# Shaping a minibinder against a STAS domain

A leucine on one helix of the target, a STAS domain-containing protein from Pseudonocardia, lies where the second and third helices of a 67-residue minibinder converge. Nonpolar neighbours surround it, with serines, arginines and histidines nearby. All structures and binding changes here are computed rather than measured, reflecting how a structure prediction model rates each variant's interface.

Target sequence: MTRALERSPSSFTAESRTLDHGVVALRLVGELDADSAARLHDALHAAAVGARAMVVDLSEVTYLGSVGVSALLGVYTRSGGRVHLAGLHAHPGVSRVAVLLGLDRHFVVHRDVTAFLAAMRG

Starting binder: MSEKLKRYHEIFRLLEERLPPELAEVRELMAGMLGNKNEEPARPFARFVVAIFAPDDQELVDLAAQD

Modelled complex:
């Protein structure tokens, strides 16, 4: 008697960390889609308030839909372009969307948060 | 549905008709936005995809630039 349980695995989490000199890292985990859109929007905009620059760490993101792309574009515009991305190419499905839409041309993209911090020193 | 949201949806519909078959994933991205009733995410996405896929279509560029 074995049954397949329907899993509800889609957890979305966002954790911000204030770094030196007014820069912020926001780590996103899970899926950036319609179900997470409101939480994603709020996390992005809250982290950007007062930040000299922000890096959005996508290395643990497993899905990037059009609503997720729009959320990134929205906070980029509202911040005056002070939003960078890290780990955009870490997950193949996310990297594919990034390539199709040319996100590397729109955002400054770093391999990881450490690379972002190195670029901000200077 | 607001007039702005109708305009963004019209942009997605016109682009969808013009995209070649090999860009099925872009169609999926636009279809996801067509199901969205919220104006806020539609605007930045519409401007972005017109700039990429139809930058020389003045009608679409003008539609996306309104507001």
């Amino acid at each position: 008697m074995t049954r397949a349980l329907e899993r509800s695995p889609s957890s979305f989490t966002a954790e911000s960390r204030t770094l030196d000199h007014g820069v912020v890292a926001l780590r996103l985990v899970g899926e950036l889609d319609a179900d997470s859109a409101a939480r994603l929007h709020d996390a992005l905009h809250a982290a950007a308030v007062g930040a000299r620059a922000m890096v959005v760490d996508l290395s643990e993101v497993t899905y990037l839909g059009s609503v997720g792309v729009s959320a990134l574009l929205g906070v980029y515009t509202r911040s005056g372009g002070r939003v960078h991305l890290a780990g955009l190419h870490a997950h193949p499905g996310v990297s594919r969307v990034a390539v199709l839409l040319g996100l590397d041309r729109h955002f400054v993209v770093h391999r990881d948060v450490t690379a972002f911090l190195a670029a901000m020193r200077g | 549905m607001s007039e702005k949201l109708k305009r963004y949806h019209e942009i997605f519909r016109l682009l969808e008709e013009r995209l070649p078959p090999e860009l099925a994933e872009v169609r999926e991205l636009m279809a996801g936005m067509l199901g969205n009733k919220n104006e806020e995410p539609a605007r930045p996405f519409a401007r972005f995809v017109v700039a990429i896929f139809a930058p020389d279509d003045q009608e679409l560029v003008d539609l996306a630039a309104q507001d």

That leucine is target Leu101. Each candidate makes one replacement in the binder and is compared with the parent, the best design so far.

## 1. Phenylalanine 53 to tryptophan

Binder Phe53, in helix 3, rests against target Leu101. The candidate ranks lower, and the parent stays. The model cannot place this variant reliably, perhaps because the larger ring fits poorly here.

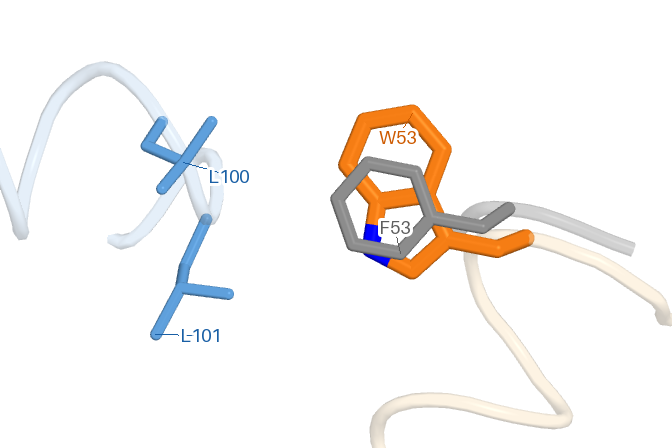
Phenylalanine 53 to tryptophan, with the old side chain in gray, the new in orange, and target Leu100 and Leu101 in blue. Throughout, dashed lines are the polar contacts of just the one model drawn; the text goes by what most predictions agree on, which may be fewer bonds.

## 2. Isoleucine 52 to threonine

Next door, binder Ile52 also leans on target Leu101. With threonine the modelled interaction gets stronger, and this candidate becomes the parent. Thr52 only grazes the leucine, while the backbone of binder Phe45 gains a hydrogen bond to target Ser70. A smaller side chain may let helix 3 settle more comfortably.

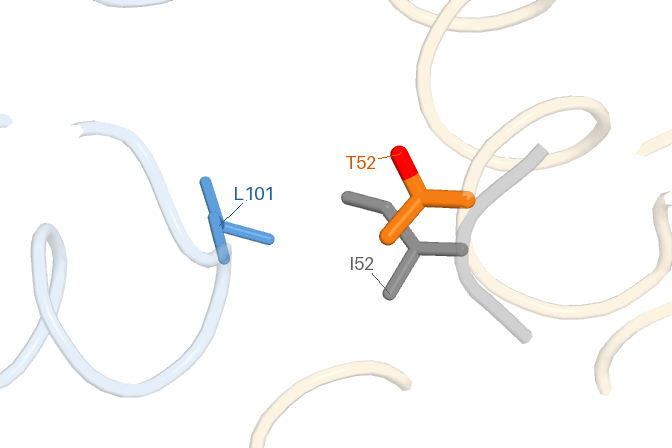
Isoleucine 52 to threonine beside target Leu101.

## 3. Proline 44 to alanine

Binder Pro44, in helix 3, contacts target Leu73 and Gly74. The candidate is predicted to bind better, so alanine is carried forward.

Ala44 keeps only the Leu73 contact. Binder Glu40 gains a salt bridge to target Arg78, and binder Met33 and Pro41 settle against target Ser70, although binder Met33, Pro41 and Phe45 lose their backbone hydrogen bonds to the target. Alanine suits a helix better than proline, which may permit this rearrangement.

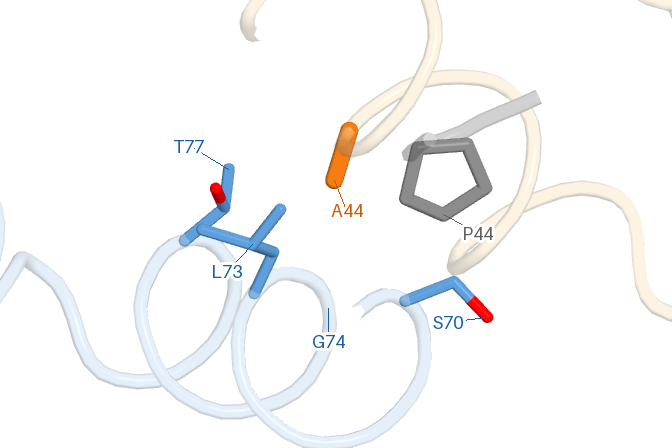
Proline 44 to alanine among target Ser70, Leu73, Gly74 and Thr77.

## 4. Methionine 33 to glycine

In helix 2, binder Met33 lies across target Ser66, Val67 and Ser70. The glycine variant ranks far higher and takes over as parent.

Gly33 scarcely reaches Ser66. Binder Leu29 shifts its packing from target Ser66 to Val97 and Leu100, and binder Asn36 gains a hydrogen bond to target Ser70. Methionine may have acted as a wedge, keeping its neighbours from better contacts.

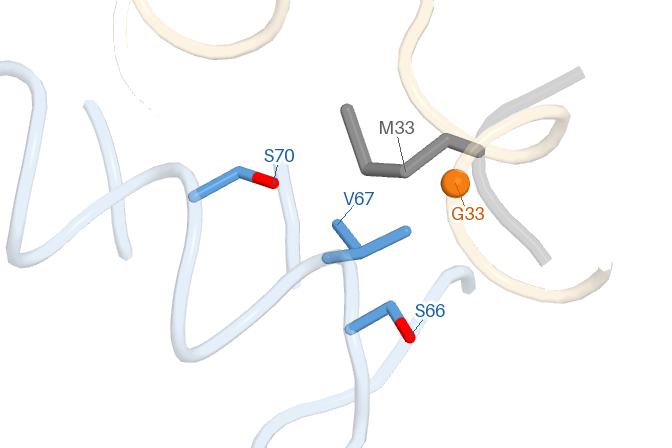
Methionine 33 to glycine opposite target Ser66, Val67 and Ser70.

## 5. Asparagine 36 to phenylalanine

Binder Asn36, in the loop between helices 2 and 3, touches target Val67 and hydrogen-bonds to Ser70. Predicted binding is far worse after the replacement, which is dropped.

Phe36 covers target Ser66, Val67 and Ser70, but its ring cannot supply the hydrogen bond. Binder Glu40 also loses its links to target His45 and Arg78. A new backbone bond from binder Pro41 to Ser70 apparently fails to compensate.

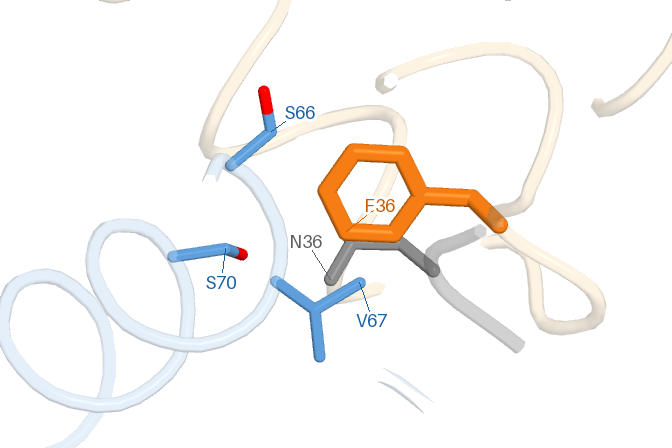
Asparagine 36 to phenylalanine near target Ser66, Val67 and Ser70.

## 6. Methionine 30 to histidine

Binder Met30, in helix 2, makes no lasting contact with the target. The candidate ranks far lower and is set aside. His30 makes none either, and a lost hydrogen bond between binder Glu40 and target His45 hardly explains so large a fall. Histidine may disturb the binder's own packing.

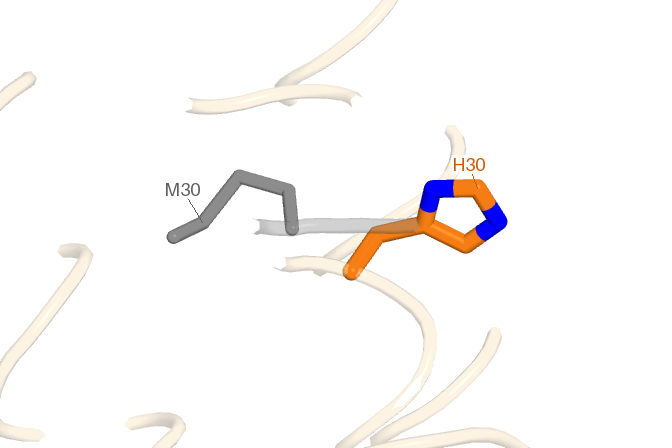
Methionine 30 to histidine, with no target residue near enough to draw.

## 7. Phenylalanine 53 to leucine

Binder Phe53 still meets target Leu101. Leucine leaves the modelled interaction about the same, and the parent is retained. Leu53 has no persistent target contact, and the bond from binder Glu40 to target His45 disappears. Both that bond and the ring's contact therefore seem dispensable.

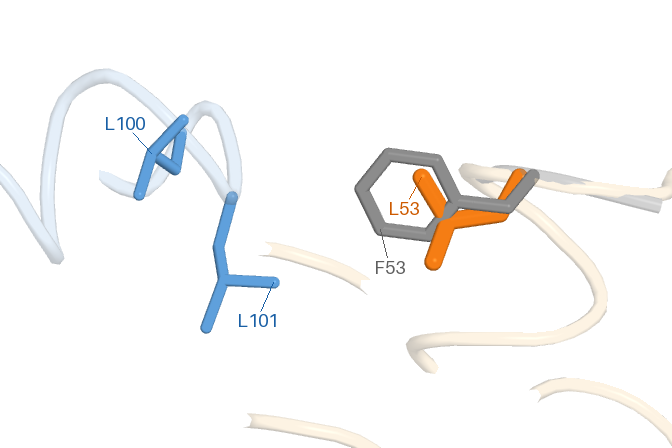
Phenylalanine 53 to leucine beside target Leu100 and Leu101.

## 8. Phenylalanine 45 to isoleucine

From helix 3, binder Phe45 presses on target Ser66, Val69 and Ser70. This candidate is predicted to bind far worse, so phenylalanine stays. No dependable arrangement of the complex emerges. A short, branched side chain probably cannot cover the target helix as the flat ring does.

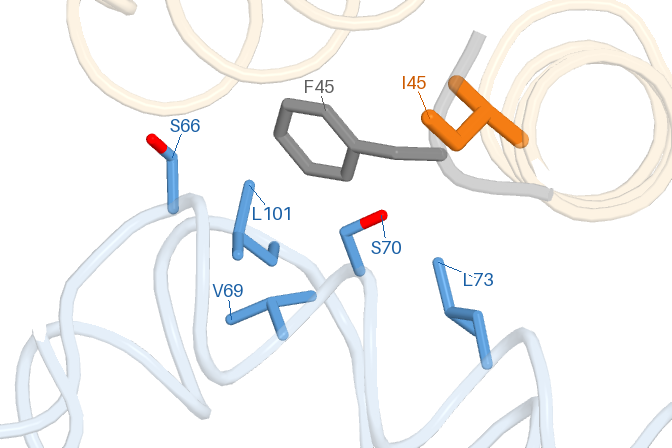
Phenylalanine 45 to isoleucine among target Ser66, Val69, Ser70, Leu73 and Leu101.

## 9. Glutamate 40 to histidine

Binder Glu40, early in helix 3, forms a salt bridge with target Arg78 and a hydrogen bond with target His45. The modelled interaction gets much weaker, and the replacement is discarded. The binder's position becomes uncertain. Histidine lacks a negative charge to pair with arginine, a plausible cause.

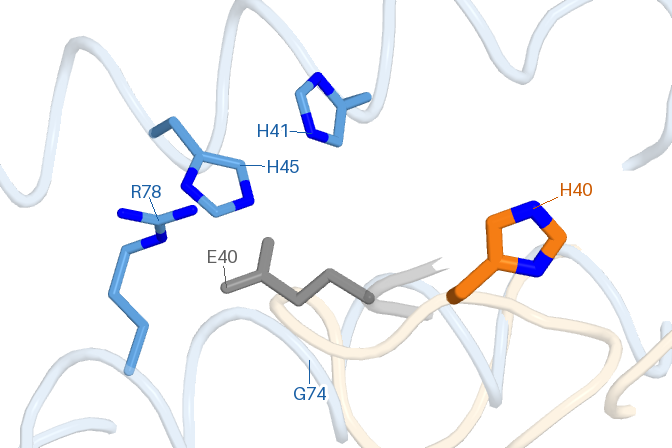
Glutamate 40 to histidine, overlaid on the parent's pose, with target His41, His45, Gly74 and Arg78.

## 10. Leucine 29 to valine

Binder Leu29, in helix 2, nestles against target Val97, Leu100 and Leu101, while its backbone hydrogen-bonds to target Ser66. Valine ranks lower and is not kept. Val29 preserves the backbone bond, but its side chain reaches only Leu101, suggesting that it is too short to span this nonpolar patch.

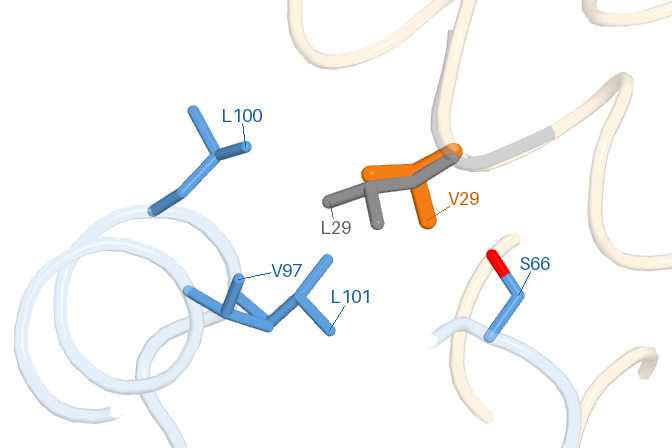
Leucine 29 to valine facing target Ser66, Val97, Leu100 and Leu101.

## 11. Glycine 32 to leucine

Binder Gly32, in helix 2, just brushes target Ser66 and Val67. Predicted binding falls sharply with leucine, leaving the parent in place. The model finds no trustworthy placement for the variant. The helices probably pass too close here to admit a bulky side chain.

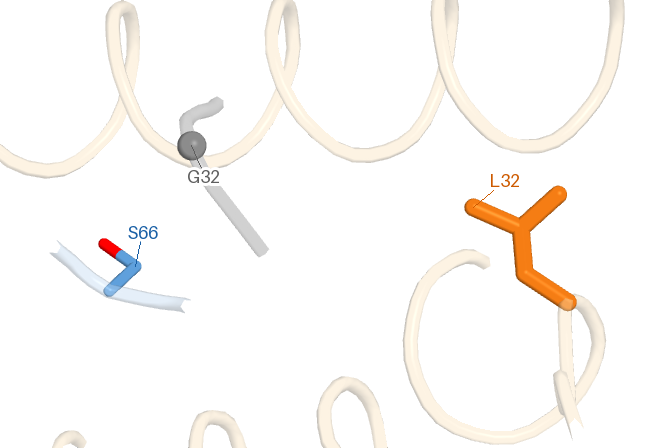
Glycine 32 to leucine, overlaid on the parent's pose, beside target Ser66.

## 12. Phenylalanine 48 to tryptophan

Binder Phe48, in helix 3, sits among target Leu73, Leu101, Leu103 and His106. The candidate ranks about level with the parent, which stays.

Trp48 contacts target Leu73, Arg105 and His106 and hydrogen-bonds to the backbone of Leu101. The new interactions may roughly offset the packing lost against Leu101 and Leu103.

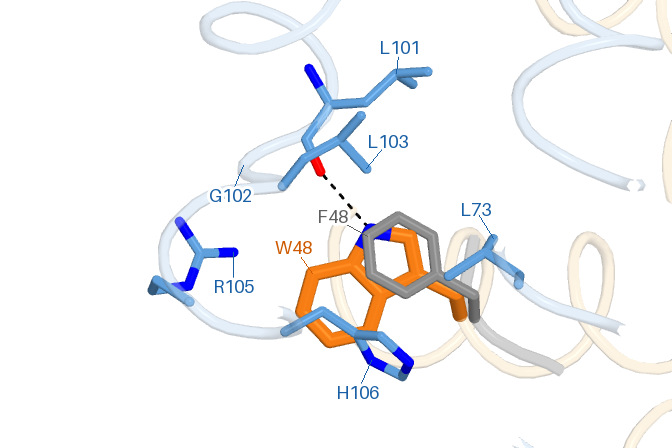
Phenylalanine 48 to tryptophan among target Leu73, Leu101, Leu103, Arg105 and His106.

## 13. Asparagine 36 to tryptophan

The parent's loop residue Asn36 rests on target Val67 and bonds to Ser70. With tryptophan the modelled interaction gets far weaker, so asparagine remains.

Trp36 touches target Ala37 and Val67 without bonding to Ser70. Binder Gly33 gains a backbone bond to target Ser66, but binder Leu29 leaves target Val97 and Leu100. Both aromatic replacements suggest that this position needs a compact polar group.

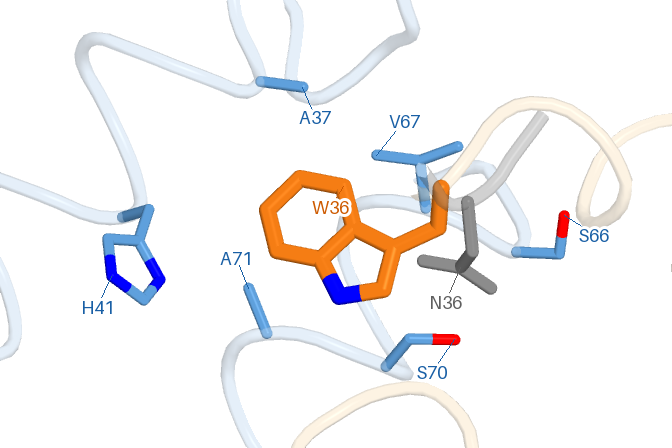
Asparagine 36 to tryptophan near target Ala37, Ser66, Val67 and Ser70.

## 14. Leucine 29 to methionine

Binder Leu29 spans target Val97, Leu100 and Leu101. Methionine is predicted to bind about equally well, and the parent is unchanged. Met29 keeps those contacts and the backbone bond to target Ser66, and also leans on that serine. Set beside valine, it suggests that nonpolar reach matters more than exact shape.

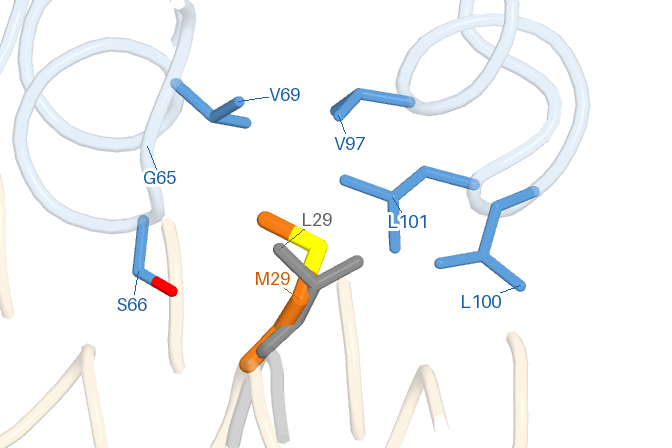
Leucine 29 to methionine facing target Ser66, Val97, Leu100 and Leu101.

## 15. Valine 26 to tyrosine

Binder Val26, in helix 2, touches target Leu100. The candidate ranks far lower and is not carried forward. Tyr26 contacts target Val97 and Leu100, while binder Leu29 loses both and meets target Ser66 instead. The large ring appears to displace a better-fitting neighbour.

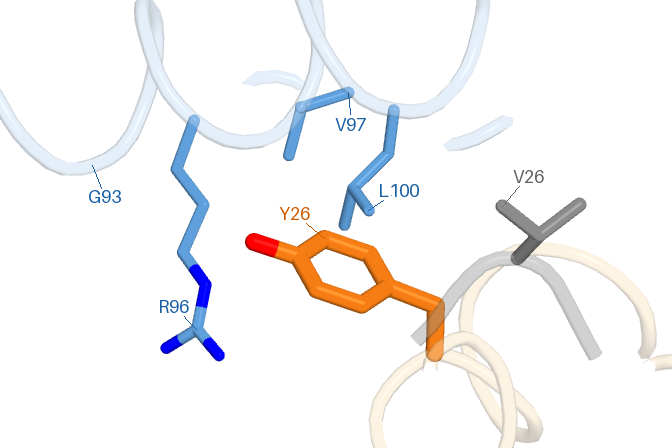
Valine 26 to tyrosine, with the parent overlaid on the new pose, near target Gly93, Arg96, Val97 and Leu100.

## 16. Glutamate 25 to aspartate

Binder Glu25, in helix 2, forms a salt bridge with target Arg96 and lies against Leu100. Predicted binding is essentially unchanged, and glutamate is kept. Asp25 maintains both interactions, although binder Val26 loses target Leu100 and binder Leu29 loses target Val97. Either acid seems long enough to reach the arginine.

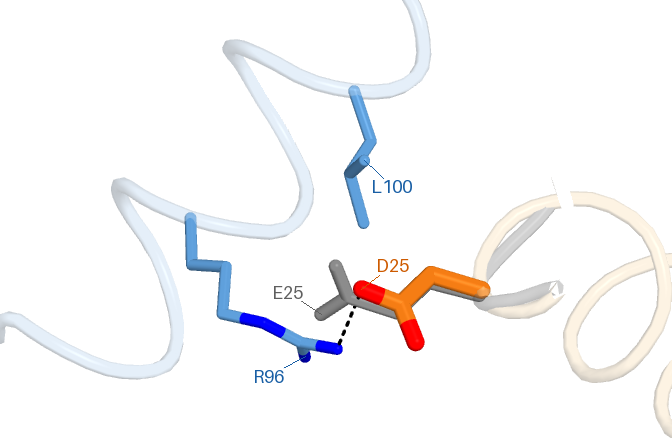
Glutamate 25 to aspartate beside target Arg96 and Leu100.

## The best design

Candidate 4 is the best overall and ranks far higher than the start. It combines isoleucine 52 to threonine, proline 44 to alanine and methionine 33 to glycine.

Final binder: MSEKLKRYHEIFRLLEERLPPELAEVRELMAGGLGNKNEEPARAFARFVVATFAPDDQELVDLAAQD

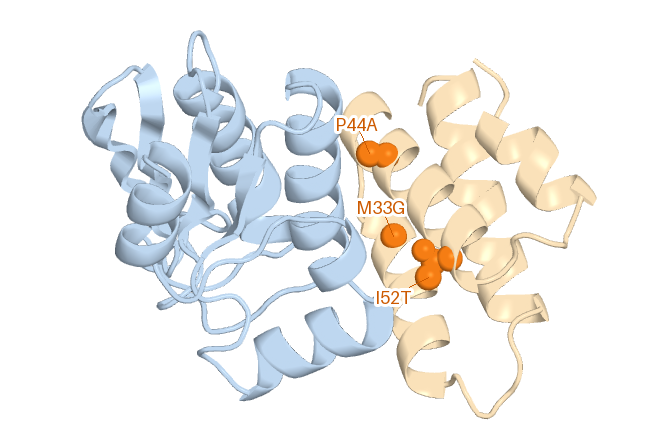
The final complex, with the target in pale blue, the binder in pale orange and side chains that differ from the start as orange spheres.

## What this target wants from a binder

The predictions favor a nonpolar centre built on binder positions 29, 45 and 48. Position 29 needs the reach of leucine or methionine to span target Val97, Leu100 and Leu101. Position 45 prefers phenylalanine to isoleucine against target Ser66, Val69 and Ser70, while position 48 accepts phenylalanine or tryptophan near target Leu73 and His106.

Around that centre, they favor matched polar partners: binder Asn36 for target Ser70, binder Glu40 for target Arg78, and either acid at binder position 25 for target Arg96.

Elsewhere on the binder, modest side chains rank well: glycine at 32 and 33, alanine at 44 and threonine at 52. Phenylalanine and leucine serve equally at 53. The predictions argue against tyrosine at 26, leucine at 32, aromatic rings at 36, tryptophan at 53, and histidine in place of Met30 away from the interface. Overall, they favor a binder that leaves room for its main contacts to seat closely.